Reshaping a nanobody against a TrfB-related DNA-binding protein

The starting design is a 124-residue nanobody that rests against its target, a TrfB-related DNA-binding protein from Azohydromonas, mainly through its CDR2 and CDR3 loops. Every structure and outcome here is a computational prediction, not an experimental measurement.

Target sequence: MAKASMTAEEFDVVRERLVKMTPDNAAAARKVLVDGIPPIEVAQQCNMSKQRLNGILNSVRAAANGVPVSWVRVEVWVPPELVQQVRDIEERAKAKLGGTPQ

Starting nanobody: QVQLVESVGGLVQPGDSLRLSCAASGPTAGINAMAWFRQVPGKEREFVSHINIFGGTRYADSVEGRFTISRDSAKRTVYLQMNTLAPEDTAAYYCAAVPLGRYAGRRPSGYDSWGQGTLVTVSS

Here is the predicted structure of the unmutated complex.
Amino acid sequence: MAKASMTAEEFDVVRERLVKMTPDNAAAARKVLVDGIPPIEVAQQCNMSKQRLNGILNSVRAAANGVPVSWVRVEVWVPPELVQQVRDIEERAKAKLGGTPQ
Amino acid sequence: QVQLVESVGGLVQPGDSLRLSCAASGPTAGINAMAWFRQVPGKEREFVSHINIFGGTRYADSVEGRFTISRDSAKRTVYLQMNTLAPEDTAAYYCAAVPLGRYAGRRPSGYDSWGQGTLVTVSS
């Protein structure tokens, strides 16, 4: 079962910052993040791929965390000695934020 | 305006555990992340940990593996579980918050709401 990860009020605050997101995409994101409907079910309801829905969700999550919506989240396997280099890349990129909105 | 109130700290012995809590009140729906910082007299506030709205956590290298940040399901209270405490963990611990749409960094200057601080003393 999916769990809701935002309240309606929290979603509304973030939604206001996503001026380029279409109302249909925002409605799909709301079904997952606020209503807790499983992503696979929402993708079917909205006639979109699971991959496209995940992209929409990640845009909302990025906006909530104050990162550009164009940034991508990656998950990688690295040797233990390289973990800090990955963290440093993220920290340096985030330290330079303050430019273009969403 | 978000208000933050830390639990009472304490005096403990090396190796002990202690759990801090920080309760948020006011417009809490506008919070992205809640964080813990600490300060030793004569030094700058030091990042300890934060947890963002989606549960993503970060830790200072000096506490990783020993401290755990968490929060309640209503997202109004954040906790810091401090295990294997050592004298170098002695400090005033501060709760802080950053609003939605703002990046939660490791510097105090990014946080716009602060608690009053609570003292944790680990005997030497």

Numbering runs sequentially along each chain rather than following an antibody scheme. In CDR2, the binder's F54 lies against target S5, M6, R61 and A64, and its R58 forms a salt bridge with target E90. In CDR3, L100 nestles among target E10, V13, V14 and A64, G101 shares a backbone hydrogen bond with A64, and Y103 reaches target E91, K94 and L97. All swaps are in the binder, and each design is made from and compared with the best design so far.

Problem: Is a gain, a loss or no change predicted from swapping I to P at position 53 and R to Y at position 58?

Solution: A large loss. In CDR2, I53 touches target E10 and R58 pairs with target E90, but the new design cannot be placed reliably. Proline may distort the loop, and tyrosine cannot form a salt bridge. Either could be responsible, and both are dropped.

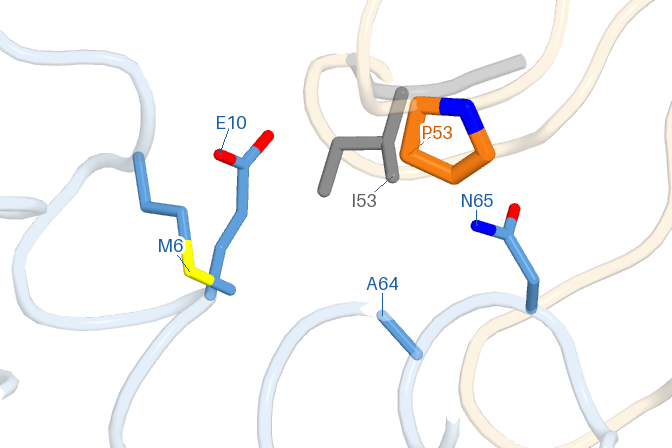
I to P at position 53, overlaid on the earlier pose near target M6, E10, A64 and N65, with the old side chain gray, the new one orange and target residues blue. Only one of the repeated predictions is pictured each time, with dashes for its possible hydrogen bonds; some don't hold up in repeat predictions, and the text doesn't count them.

Problem: Do L to P at position 100 and Y to M at position 103 improve predicted binding?

Solution: No, it is far worse. No dependable pose emerges. Proline would shorten CDR3's reach toward target V13 and V14, while methionine lacks the ring and hydroxyl that meet target K94, L97 and E91. The effects cannot be separated, and the starting design stays.

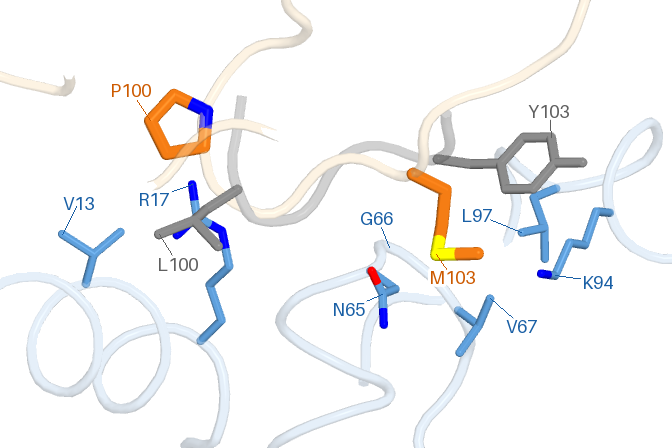
The swaps to P100 and M103, overlaid on the earlier pose near target V13, R17, N65, K94 and L97.

Problem: Does F to H at position 54 make this a weaker binder in the prediction?

Solution: Yes, much weaker. With histidine, the binder's placement becomes uncertain. The smaller, more polar ring is probably a poor substitute against target M6, A64 and the hydrocarbon stem of R61. F54 stays.

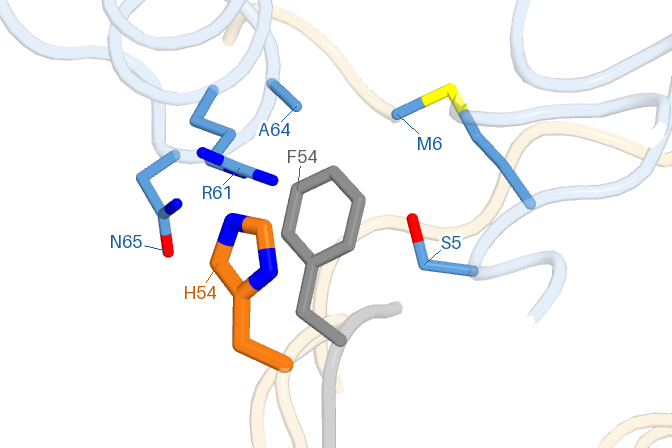
F to H at position 54, with target S5, M6, R61, A64 and N65.

Problem: If G to L at position 101 were swapped in, would predicted binding suffer?

Solution: No, it would improve greatly. Leucine keeps glycine's backbone hydrogen bond to target A64 and adds side-chain contact with V14, R17 and A63. It seems to cover a largely nonpolar patch that glycine leaves bare. Although binder A29 and I53 ease away from target E9 and E10, this becomes the best design so far.

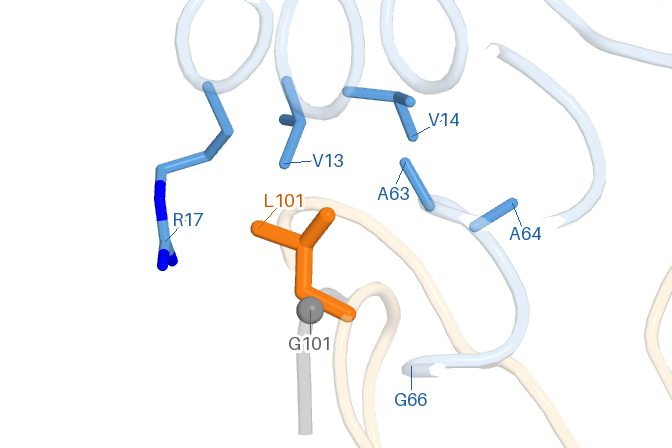
G to L at position 101, with target V13, V14, R17, A63 and A64.

Problem: By your best estimate, does F to N at position 54 strengthen, weaken or preserve binding?

Solution: It weakens it greatly, by the computed estimate. Asparagine touches target R61 and hydrogen bonds to its backbone, but gives up phenylalanine's contacts with S5, M6, A64 and N65. As with histidine, a smaller polar group apparently cannot replace a broad hydrophobic ring. F54 stays.

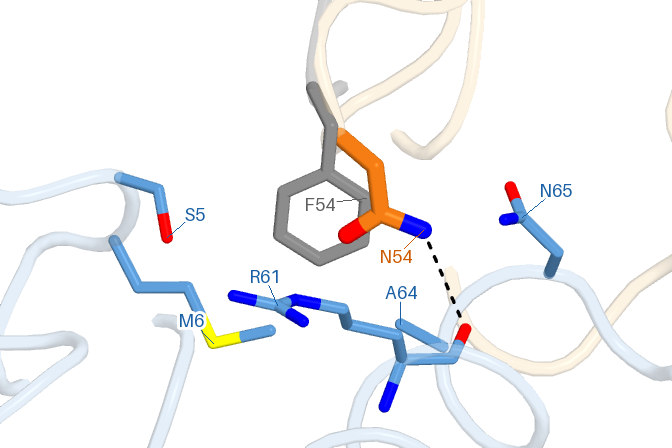
F to N at position 54, with target S5, M6, R61, A64 and N65.

Problem: Should we expect a gain, a loss or no change from A to R at position 29 and G to D at position 110?

Solution: A predicted gain. In CDR1, A29 only grazes the target, whereas R29 lies along V13 and forms a salt bridge with E16. In CDR3, G110 has no lasting contact, whereas D110 pairs with target K94, despite the like-charged E91 nearby. Binder N32 and the Y103 backbone also gain hydrogen bonds to target N65. Matching charges plausibly helps, though neither swap can be credited alone. Both are carried forward.

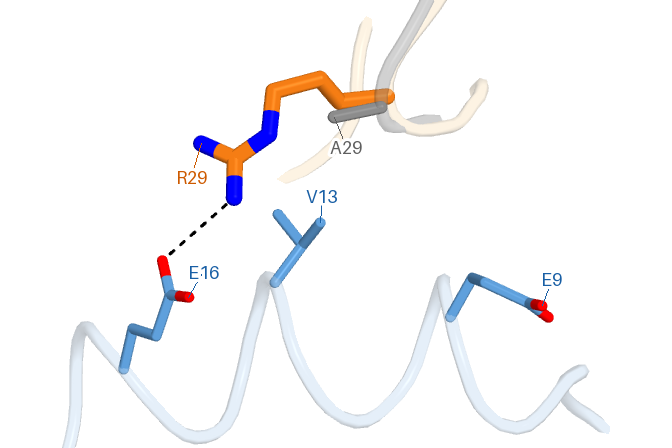
A to R at position 29, with target E9, V13 and E16.

Problem: Does L to I at position 101 make the model bind the target better?

Solution: No, it binds worse in the prediction. Isoleucine retains target V14, R17 and the A64 backbone bond, but misses V13, which leucine now reaches. The backbones of binder Y103 and A104 also lose their hydrogen bonds to target N65. Branching closer to the backbone may seat the loop less well. L101 stays.

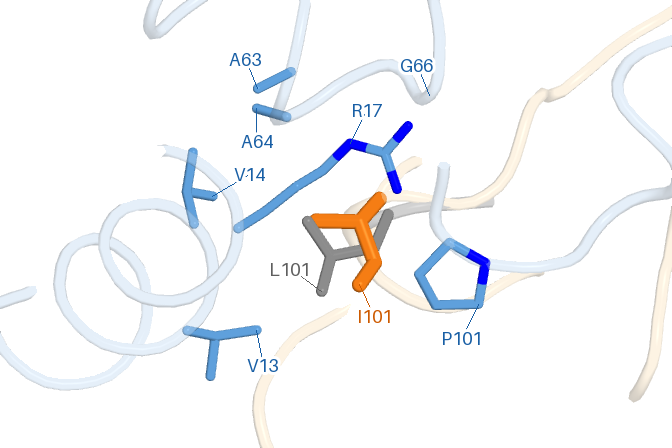
L to I at position 101, with target V13, V14, R17, A63 and A64.

Problem: Do R to A at position 29 and R to D at position 58 weaken predicted binding?

Solution: Yes, it is weaker. A29 gives up target V13 and the E16 salt bridge, merely brushing E9. D58 loses the bridge to target E90 and finds no regular partner. This fits a preference for positive charge opposite these glutamates, without showing which matters more. Both arginines stay.

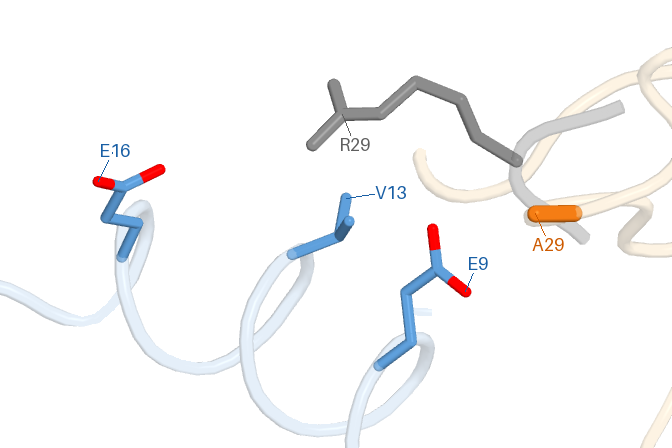
R to A at position 29, with target E9, V13 and E16.

Problem: With R to N at position 29 and L to R at position 101, would modelled binding suffer?

Solution: Yes, severely. The binder has no convincing position on the target. Asparagine lacks the charge to pair with target E16, and R101 would bring a positive charge to V13 and V14, beside the target's own R17. Either change could explain the result, and neither is kept.

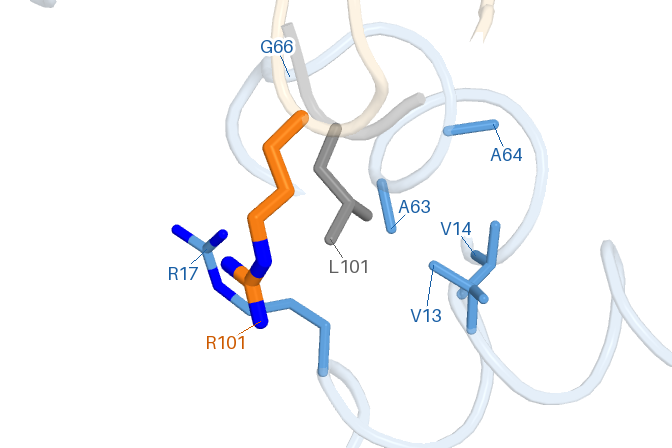
L to R at position 101, overlaid on the earlier pose near target V13, V14, R17 and A64.

Problem: Would you estimate that R to K at position 102 strengthens, weakens or preserves binding?

Solution: It strengthens it, by the computed estimate. Both positively charged side chains only skim target A64, N65 and G66, so the contacts do not explain the gain. K102 joins the best design so far.

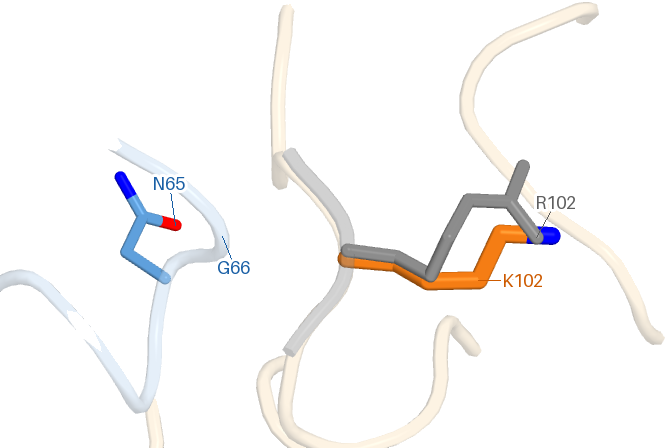
R to K at position 102, with target N65 and G66.

Problem: Does the prediction show a gain, a loss or no change from A to P at position 104?

Solution: A loss. The backbone of A104, in CDR3, hydrogen bonds to target N65, while proline makes only glancing contact there. Proline has no backbone NH to donate and restricts the loop's shape, either of which could cost that bond. A104 stays.

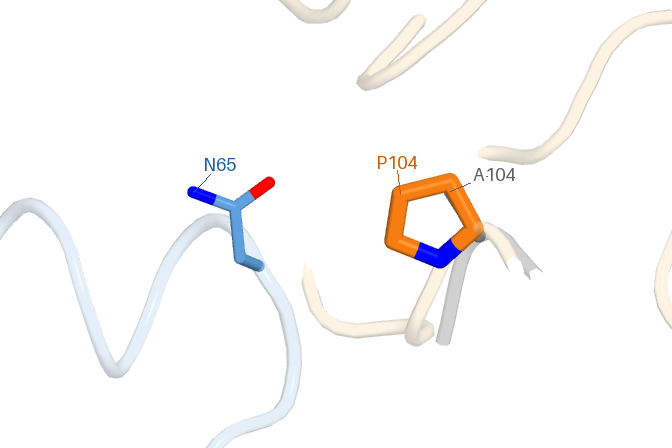
A to P at position 104, with target N65.

Problem: Are R to N at position 58 and Y to R at position 103 expected to improve binding?

Solution: No, predicted binding is far worse. Beforehand, R58 pairs with target E90, while Y103 now hydrogen bonds to E90 and lies against V67, K94 and L97. Afterward, no pose can be trusted. Losing the charge, losing the ring, or both may be responsible. Neither swap is kept.

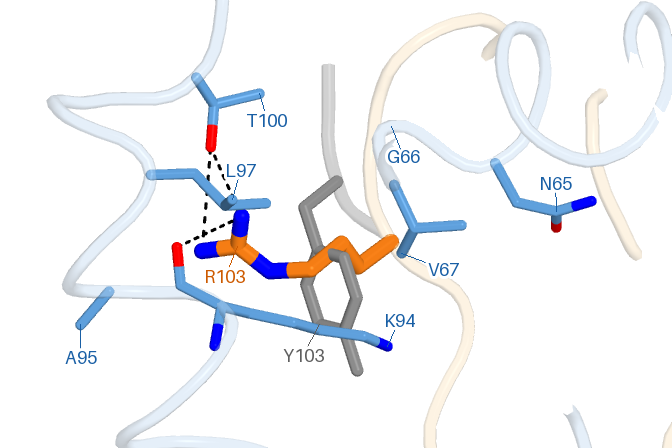
Y to R at position 103, with target N65, V67, K94 and L97.

Problem: Do Y to R at position 103 and D to T at position 110 give a weaker predicted binder?

Solution: Yes, far weaker. R103 keeps the backbone bond to target N65 and touches G66 and K94, but loses V67, E90 and L97. T110 gives up the salt bridge to K94. That target lysine thus loses an acidic partner and gains a positive neighbor, which is probably unfavorable. The swaps are not tested singly, and both are dropped.

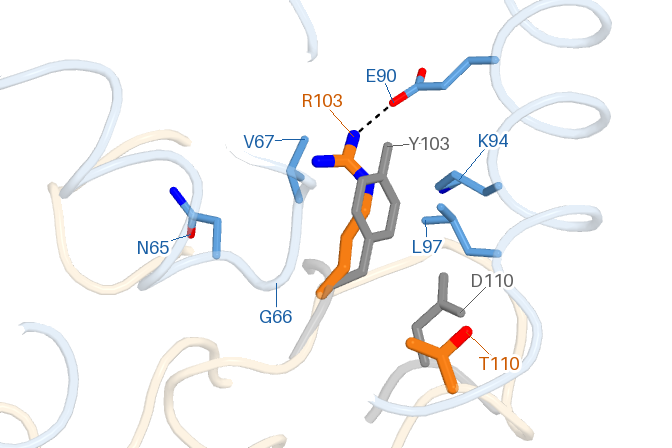
The swaps to R103 and T110, with target N65, V67, E90, K94 and L97.

Problem: If L to I at position 100 were made, would computed binding suffer?

Solution: Yes, it would. Isoleucine touches the same target residues, E10, V13, V14 and A64. Elsewhere, binder N32 and Y103 lose their hydrogen bonds to target N65, and I53 leaves target M6. The different branching may shift how the binder sits. L100 stays.

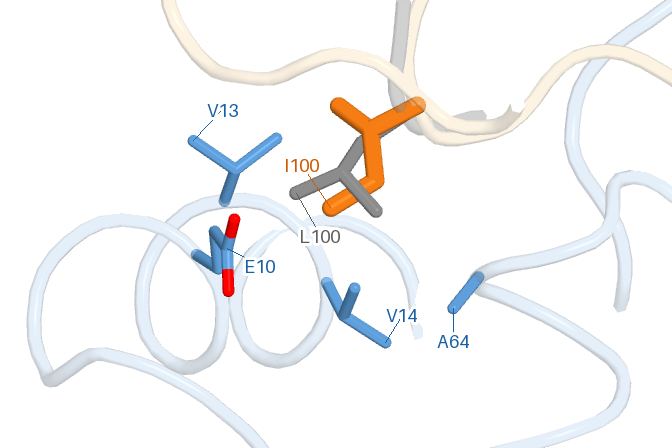
L to I at position 100, with target E10, V13, V14 and A64.

Problem: What is your estimate for L to Y at position 100: does it strengthen, weaken or preserve binding?

Solution: It weakens it sharply, by this prediction. The design has no reliable pose. Tyrosine may be too bulky for leucine's place among target E10, V13, V14 and A64. Together with the isoleucine result, this suggests a site that is particular about shape. L100 stays.

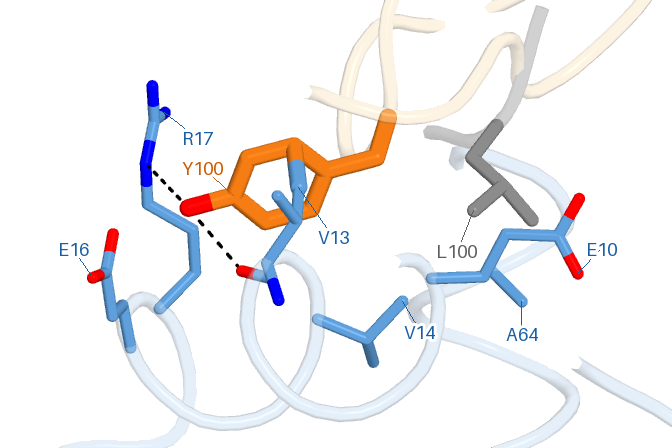
L to Y at position 100, with target E10, V13, V14 and A64.

Problem: Is it a predicted gain, loss or no change from G to E at position 30?

Solution: A large loss. G30, in CDR1, lightly brushes target E10. Glutamate makes no persistent contact, and binder A104 loses its bond to target N65. Repulsion from target E9 and E10 or reduced loop flexibility could contribute, but the contacts do not settle it. G30 stays.

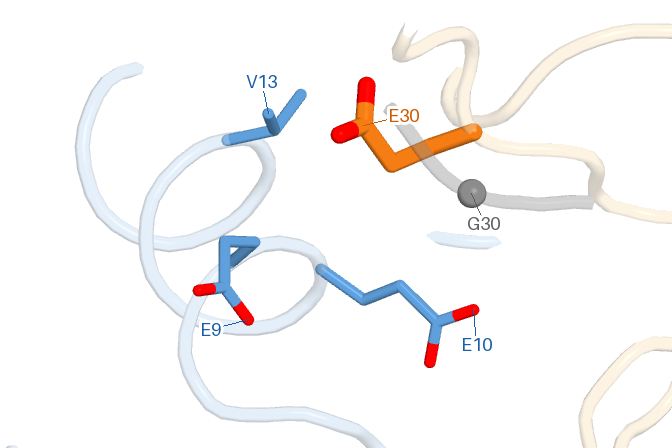
G to E at position 30, with target E9, E10 and V13.

Problem: Do G to Q at position 56 and Y to F at position 59 make predicted binding better?

Solution: Yes, it goes up. In CDR2, glutamine reaches target R73, which glycine does not engage, while neither residue at 59 has a lasting target contact. The added reach is a plausible explanation, but removing tyrosine's hydroxyl could also act indirectly. Both swaps are kept.

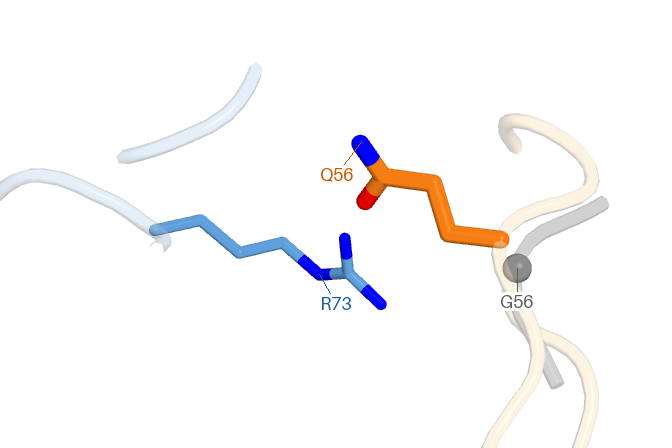
G to Q at position 56, with target R73.

That design is the best overall, with a confidently modelled interface and far better predicted binding than the start. It carries the swaps to R29, Q56, F59, L101, K102 and D110.

Final nanobody: QVQLVESVGGLVQPGDSLRLSCAASGPTRGINAMAWFRQVPGKEREFVSHINIFGQTRFADSVEGRFTISRDSAKRTVYLQMNTLAPEDTAAYYCAAVPLLKYAGRRPSDYDSWGQGTLVTVSS

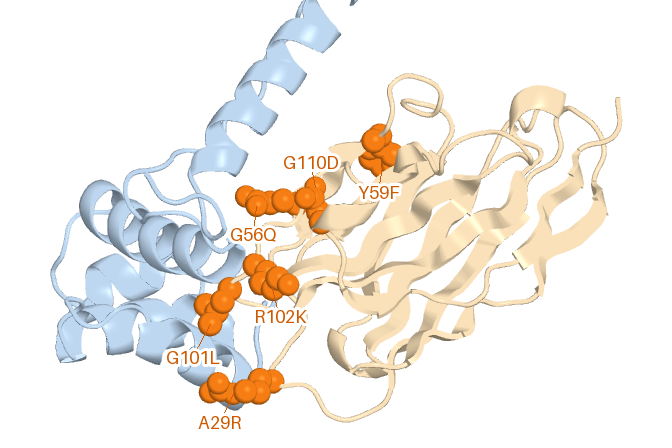
The whole final complex, with the target pale blue, the binder pale orange and the side chains that differ from the start as orange spheres.

For this target, the predictions favor a well-fitted hydrophobic center: binder F54 against target M6, R61 and A64, and leucines at binder positions 100 and 101 over target V13 and V14. These have the clearest support from single swaps. The predictions also favor a CDR3 backbone able to hydrogen bond with target A64 and N65, glycine at binder position 30 and, for unclear reasons, lysine over arginine at 102.

Around that center, they favor binder Y103 against target V67, K94 and L97, arginines at 29 and 58 facing target E16 and E90, aspartate at 110 facing target K94, and Q56 toward target R73, accompanied by F59. This evidence comes from paired swaps, so each contribution is less certain. The choices to avoid in the binder are smaller polar residues at 54, isoleucine at 100 or 101, tyrosine at 100, proline at 104 and glutamate at 30, and, more tentatively, proline at 53 or 100 and arginine at 101 or 103.